# Minibinder substitutions against a DUF1905 domain-containing protein

The target is a DUF1905 domain-containing protein from Burkholderiaceae.

Target sequence: MKRIYTYKGFEIAVELEPVWEASGNITLLPPRGFIAVVHIRTAGATRLMIAPIRLTADNQQPFATEAAALMAGFSAGQRVVDDTLVQ

Starting minibinder: NNENEISDEEFSRVFQKLFRVMRRYFRENRASNWEDIDAEELLDALEELFEDDFDELDEEAREFFKEFLEDFRDDPEDFVRVQFRFLMAR

The predicted pose of the binder on its target:
Amino acid sequence: MKRIYTYKGFEIAVELEPVWEASGNITLLPPRGFIAVVHIRTAGATRLMIAPIRLTADNQQPFATEAAALMAGFSAGQRVVDDTLVQ
Amino acid sequence: NNENEISDEEFSRVFQKLFRVMRRYFRENRASNWEDIDAEELLDALEELFEDDFDELDEEAREFFKEFLEDFRDDPEDFVRVQFRFLMAR
Repeated sequence: MKRIYTYKGFEIAVELEPVWEASGNITLLPPRGFIAVVHIRTAGATRLMIAPIRLTADNQQPFATEAAALMAGFSAGQRVVDDTLVQ
Repeated sequence: NNENEISDEEFSRVFQKLFRVMRRYFRENRASNWEDIDAEELLDALEELFEDDFDELDEEAREFFKEFLEDFRDDPEDFVRVQFRFLMAR
């Protein structure tokens, strides 16, 4: 899943990367969680402003839900934009 | 499933309002630590935006947003901790 949020003239795209069970019977199980991959570019530009950012929950665990991963990604993306603008 | 038909423009407007209120809430409550924040009170405040400030949203967008916030009710403290960490902390 991928969602785009526009913030202060930047496009923050959050793409969710599912994390699957590493052991046991994982044939039909839902993903264990999600990593948020954040892509930031200036509006109208085709190149990313920085390398993609990979986010996990605390203790390096994947986020438990898609909603949690999306919110974290957008929060971090906004913070990066604000830091880039020296604010 | 049909939430994918909600435009990115509507999502951006909703999230802009959400994040603006969340930043204000953290700042006005002088939170220096996520543990100082009443997580259920914050979620209630965000849901109140849905009733008052989101009148311009389509009915389908409202339903998506309700479901979206409901996911955080299972662990409100985790929601607040994550938002505070990524939005406020350096």

All structures and binding effects described here are computed, and none has been tested by experiment.

## The binder's C-terminal loop

Q: The binder's terminal Arg90 only grazes target Arg79. Would p.Arg90Asn be preferred over the starting design, which is the current lead?

A: No, the lead is predicted to bind better. Asn90 also just grazes Arg79, while the distant binder Gln16 loses its hydrogen bond to the backbone of target Thr6. The local contacts do not explain the decline.

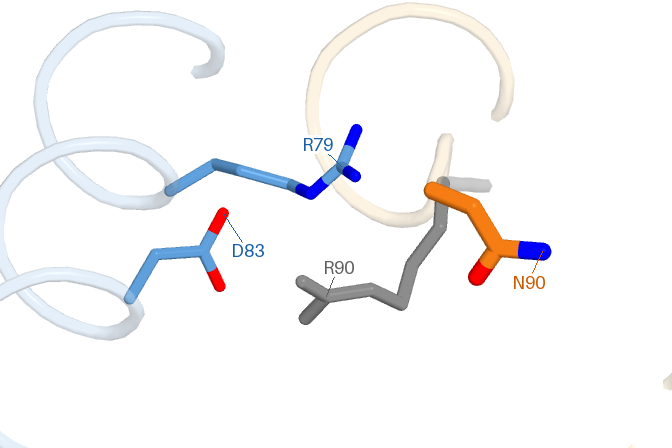
Binder p.Arg90Asn near target Arg79 and Asp83, with the old side chain gray, the new one orange and the target's residues blue. In every panel, a dashed line is a polar contact in that particular model; only those that persist from model to model count as bonds in the text.

Q: Does p.Arg90Tyr, at the same marginal contact, make the binder bind better?

A: No, predicted binding stays about the same. The ring makes only glancing contact with target Arg79, so it probably adds little. Arg90 is retained.

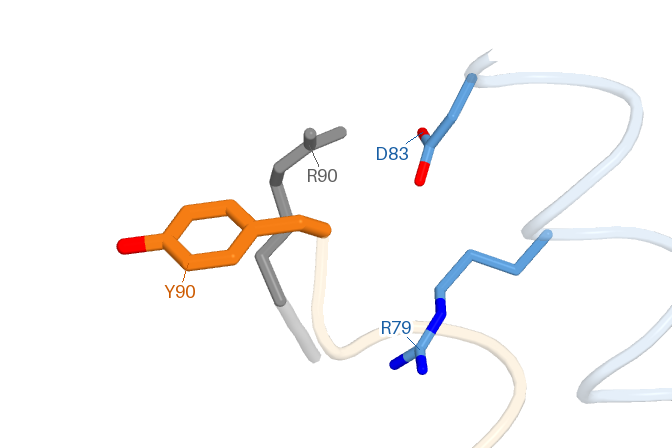
Binder p.Arg90Tyr near target Arg79 and Asp83.

## Helix 1 along the target's strand and helix

Q: Binder Phe15 rests against Tyr5 in the target's N-terminal strand and Met71 and Phe74 in its helix. Would you expect p.Phe15Asn to loosen the binder's hold?

A: Yes, the predicted hold is far looser, and the variant cannot be placed on the target with confidence. A small polar amide is presumably a poor substitute for a ring that spans this hydrophobic patch.

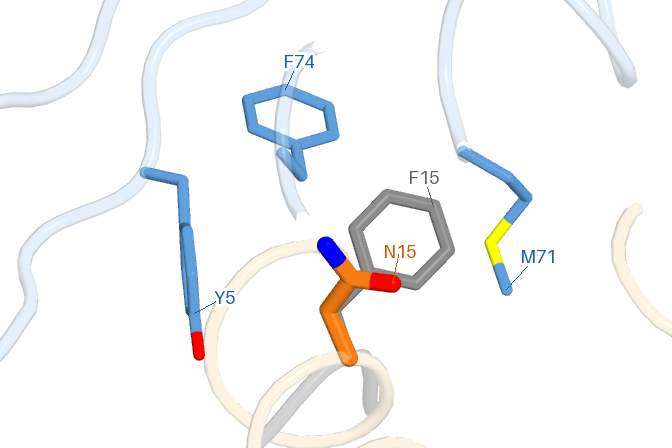
Binder p.Phe15Asn with target Tyr5, Met71 and Phe74.

Q: Binder Phe11 lies against target Arg3. How does p.Phe11Leu alter the interaction?

A: The predicted interaction is greatly diminished. Leu11 still meets Arg3, so the local contact does not explain the loss. Elsewhere, binder Arg23 loses its hydrogen bond to target Tyr7, binder Phe86 leaves target Ser75, and binder Arg85 bonds to the backbone of target Thr56 and Ala57. This suggests that, in this background, the binder settles into a less favorable position.

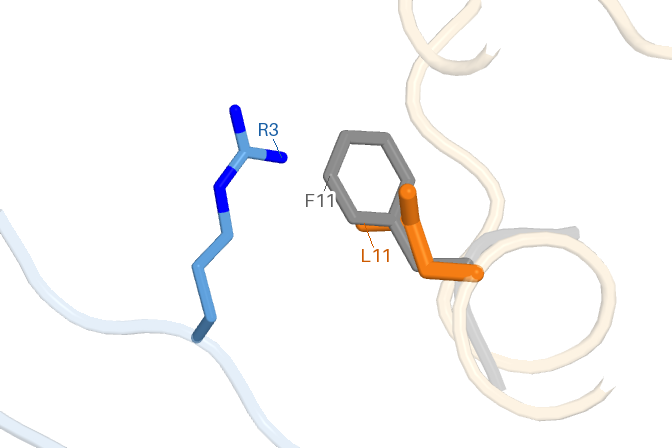
Binder p.Phe11Leu beside target Arg3.

Q: Binder Asp8 brushes target Arg3 and Ile4. Could p.Asp8Ser boost affinity?

A: No, it is predicted to reduce binding. Ser8 makes no lasting contact with the target. Binder Glu60 gains a salt bridge to target Arg3 amid other rearrangements, but binder Arg23 loses its bond to target Tyr7. A negative charge at position 8 may help align helix 1 beside Arg3, even without close contact.

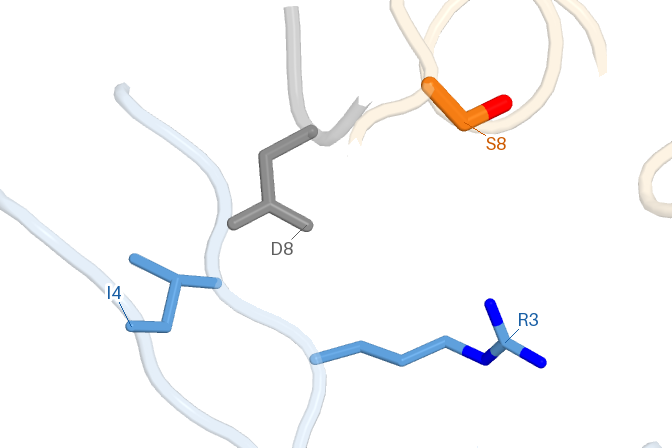
Binder p.Asp8Ser near target Arg3 and Ile4.

Q: Does p.Phe15Tyr, which adds a hydroxyl to the ring against target Tyr5, Met71 and Phe74, improve, impair or maintain binding?

A: It is predicted to impair binding severely. Tyr15 keeps those neighbors and hydrogen-bonds to the side chain and backbone of target Ser75. However, binder Gln16 and Arg23 lose their bonds to target Thr6 and Gln78, respectively, and binder Phe19 leaves target Met71. Accommodating the hydroxyl probably displaces helix 1 at a cost the new bonds cannot repay.

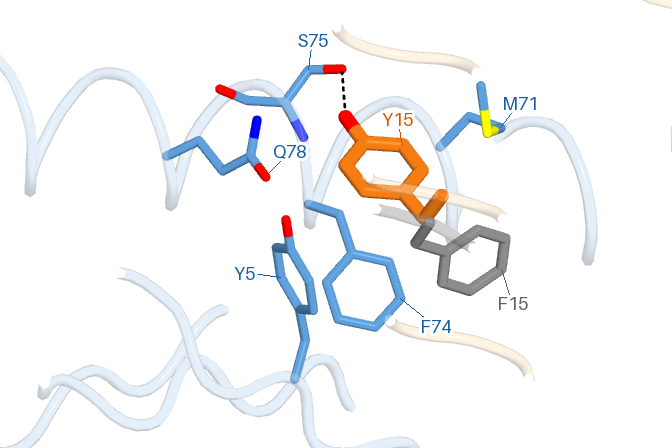
Binder p.Phe15Tyr among target Tyr5, Met71, Phe74, Ser75 and Gln78.

Q: Binder Phe19 covers Met71, Phe74, Ser75 and Gln78 on the target's helix. Would p.Phe19Met be preferred over the current lead?

A: No, the lead is predicted to bind far better. Met19 reaches only Ser75 and Gln78, although binder Met22 now touches target Met71. The likely problem is that methionine gives up the ring's hydrophobic contacts and makes no new interaction of its own in return.

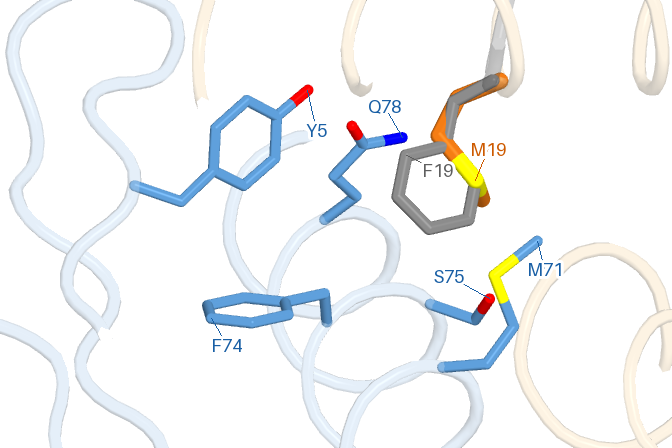
Binder p.Phe19Met with target Tyr5, Met71, Phe74, Ser75 and Gln78.

Q: Does p.Asp8Arg, reversing the charge that skims target Arg3 and Ile4, strengthen binding?

A: No, predicted binding is much worse. Arg8 leans on Ile4, but it brings a positive charge into the neighborhood of Arg3. Repulsion plausibly explains why this costs more than the neutral serine does.

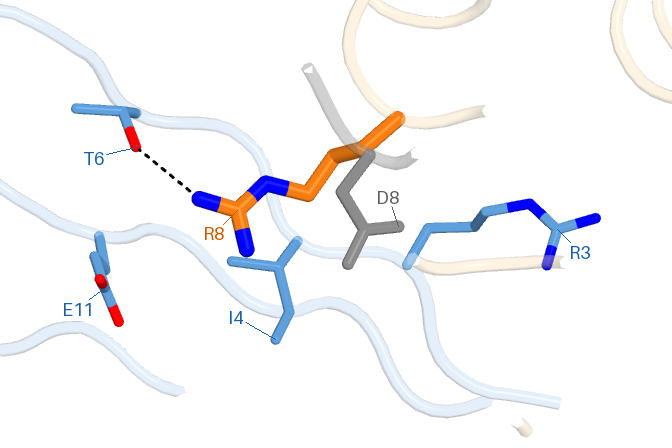
Binder p.Asp8Arg near target Arg3, Ile4, Thr6 and Glu11.

Q: Binder Ser12 sits against target Tyr5 and hydrogen-bonds to the backbone of target Thr6. Would you expect p.Ser12Thr to loosen the hold?

A: Yes, the modeled hold loosens greatly. Thr12 still touches Tyr5 but lacks the backbone bond. Helix 3 contacts also change: binder Asp71 and Phe72 leave target Ala67, while binder Phe64 moves onto it. Threonine's branch so near the main chain may fit poorly against the strand and tilt the binder.

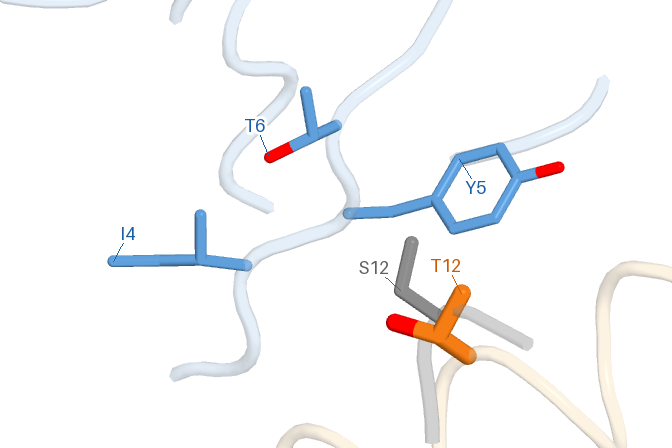
Binder p.Ser12Thr beside target Ile4, Tyr5 and Thr6.

Q: How does p.Asp8Gln, replacing the aspartate in light contact with target Arg3 and Ile4, alter the interaction?

A: The predicted interaction is diminished. Gln8 hydrogen-bonds to the Ile4 backbone, but binder Ser12 and Gln16 lose their bonds to target Thr6, and binder Arg23 loses its bond to target Tyr7. Serine, arginine and glutamine all remove the negative charge, which supports the inference that it matters. The starting design remains the lead.

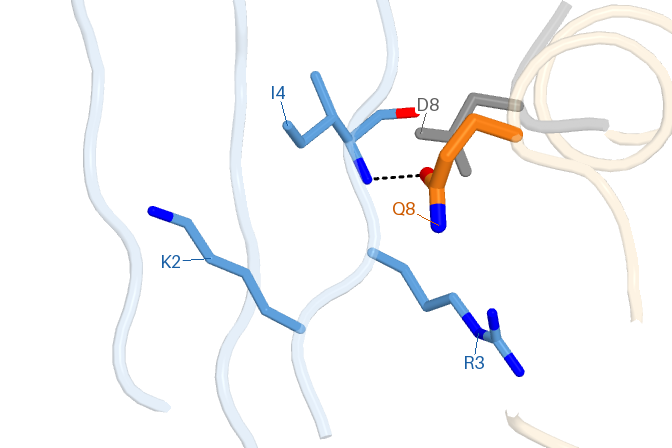
Binder p.Asp8Gln near target Lys2, Arg3 and Ile4.

## Helix 3 and the adjoining face of helix 1

Q: Phe72, in binder helix 3, contacts Ala67, Ala68 and Met71 near the start of the target's helix. Could p.Phe72Leu boost affinity?

A: Yes, it is predicted to boost binding, and this variant becomes the current lead. Leu72 keeps the same partners. Binder Phe19 gains contact with target Tyr5, and binder Phe86 exchanges target Ala72 for Arg79. Binder Gln83 bonds to the backbone of target Met71 instead of to Ser75, and binder Asp71 leaves target Ala67. Leucine may suit the shallow alanine surface better than a rigid ring, letting the neighboring helices settle.

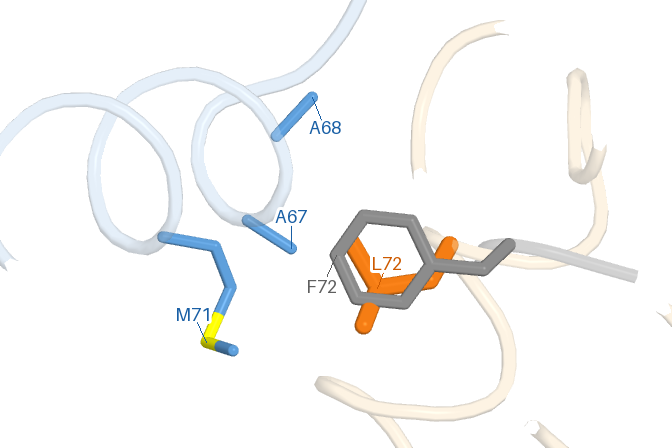
Binder p.Phe72Leu against target Ala67, Ala68 and Met71.

Q: In the new lead, binder Phe68 touches target Ala67, Leu70 and Met71. Does p.Phe68Met improve, impair or maintain binding?

A: It is predicted to maintain binding. Met68 loses Leu70 but keeps Ala67 and Met71, suggesting that a flexible hydrophobic chain can serve here. With no gain, Phe68 stays.

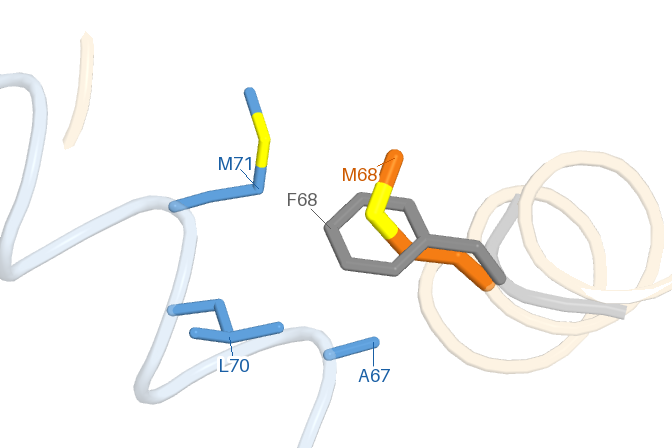
Binder p.Phe68Met with target Ala67, Leu70 and Met71.

Q: With Leu72 in place, binder Phe11 meets both Arg3 and Phe74 of the target. Would p.Phe11Leu in this background be preferred over the current lead?

A: No, neither is predicted to bind clearly better, so Phe11 stays. Leu11 keeps both contacts, while the backbone of binder Arg85 loses a hydrogen bond to target Arg79. The same substitution is very costly in the starting design. Perhaps the added reach to Phe74 now makes the site more forgiving.

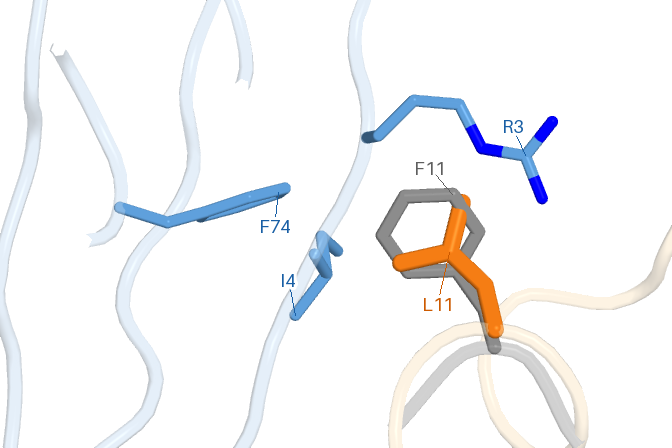
Binder p.Phe11Leu near target Arg3, Ile4 and Phe74.

Q: Binder Ser12 still contacts target Tyr5 and the Thr6 backbone, and binder Asp71 now rests on Thr65 in the loop before the target's helix. Does p.Ser12Asn + p.Asp71Glu make the binder bind better?

A: Yes, predicted binding goes up, and both substitutions enter the lead. Asn12 keeps the Thr6 bond but leaves Tyr5, which now hydrogen-bonds to binder Gln16. Glu71 touches target Thr65 and Ala67 and bonds to the backbone of target Glu66 and Ala67. Binder Leu18 also reaches target Met71, while binder Leu72 leaves target Ala68.

Exposed backbone NH groups at a helix's start welcome a carboxylate, which may outweigh the nearby negative charge of Glu66. Neither substitution is tested alone, however, so the gain cannot be assigned to either.

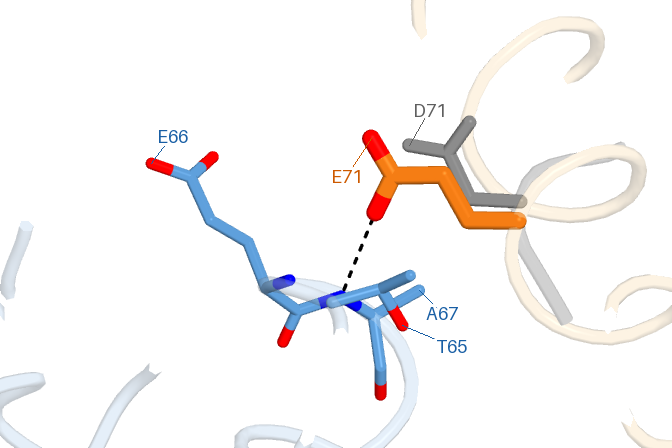
Binder p.Asp71Glu beside target Thr65, Glu66 and Ala67.

## Helices 4 and 1 flanking the target's helix

Q: Val82, in binder helix 4, touches target Ala72. Would you expect p.Val82Ile to loosen the hold?

A: No, the predicted hold is essentially unchanged. Ile82 keeps Ala72 and extends to target Phe63. There seems to be room for the extra carbon but little reward for it, and Val82 is retained.

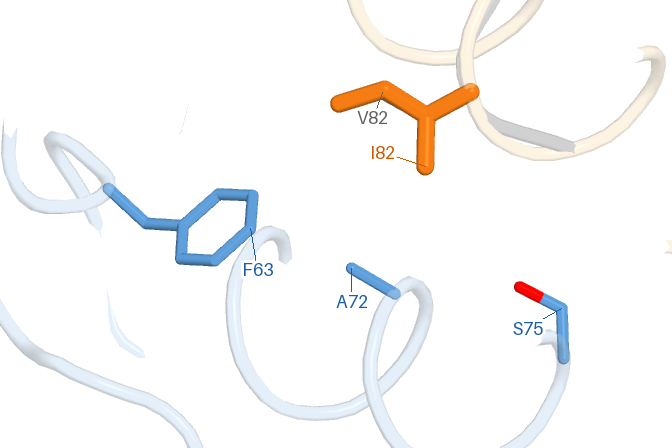
Binder p.Val82Ile near target Phe63, Ala72 and Ser75.

Q: Binder Phe19 now lies against target Tyr5, Met71, Phe74 and Gln78. How does p.Phe19Lys alter the interaction?

A: The predicted interaction is enhanced, and this variant takes the lead. Lys19 trades the ring's packing for hydrogen bonds to target Tyr7 and Gln78. Binder Asp8 now forms a salt bridge with target Arg3 and bonds to the backbone of target Ile4. In exchange, binder Asn12 loses its bond to target Thr6, and binder Phe15 and Gln16 leave target Tyr5.

Helix 1 appears to reseat itself. Unlike methionine, lysine offers a charged tip to the polar edge of the site, which may repay the lost packing. The two are tested in different backgrounds, so that comparison is imperfect.

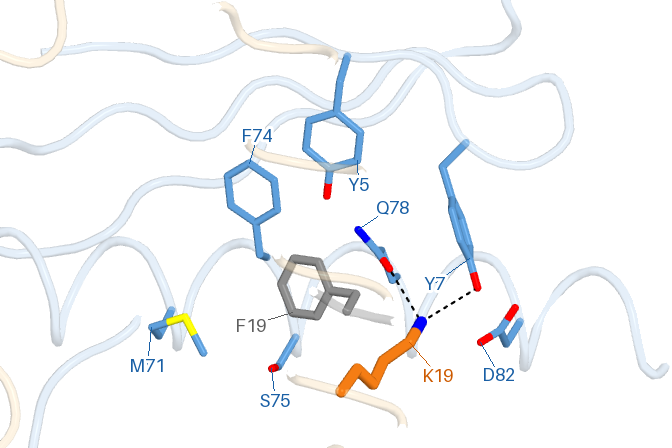
Binder p.Phe19Lys with target Tyr5, Tyr7, Met71, Phe74, Ser75, Gln78 and Asp82.

## What the target wants from a binder

The best design overall carries p.Ser12Asn + p.Phe19Lys + p.Asp71Glu + p.Phe72Leu. It is predicted to bind far better than the starting design, with a confidently modeled interface.

Final minibinder: NNENEISDEEFNRVFQKLKRVMRRYFRENRASNWEDIDAEELLDALEELFEDDFDELDEEAREFFKEFLEELRDDPEDFVRVQFRFLMAR

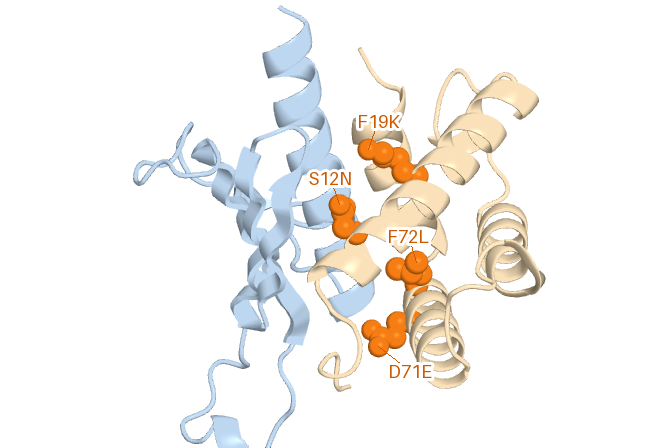
The final complex, with the target pale blue, the binder pale orange and the side chains that differ from the start shown as orange spheres.

The predictions favor a hydrophobic center around target Met71, supplied by binder Phe15, Leu18, Phe68, Leu72 and Phe79. Position 15 prefers phenylalanine to either polar alternative tried. Position 72 does better with leucine than with phenylalanine, while position 68 tolerates methionine. Nearby, position 11 accepts leucine only in the Leu72 background, and position 82 takes valine or isoleucine. Binder Gln83 and Phe86 continue the interface along the target's helix, though neither is varied.

Around this center, the models favor polar side chains matched to their partners: aspartate at binder position 8 for target Arg3, and lysine at 19 for target Tyr7 and Gln78. Binder Asn12 and Glu71 are supported as a pair. In the final design, Asn12 bonds to target Gln78 and Glu71 to the backbone of target Ala67.

Judging from the starting background, the predictions argue against removing or reversing the binder's charge at position 8, and against asparagine or tyrosine at 15, threonine at 12, methionine at 19 and asparagine at 90. They favor weighing each new contact against what it displaces across the whole interface.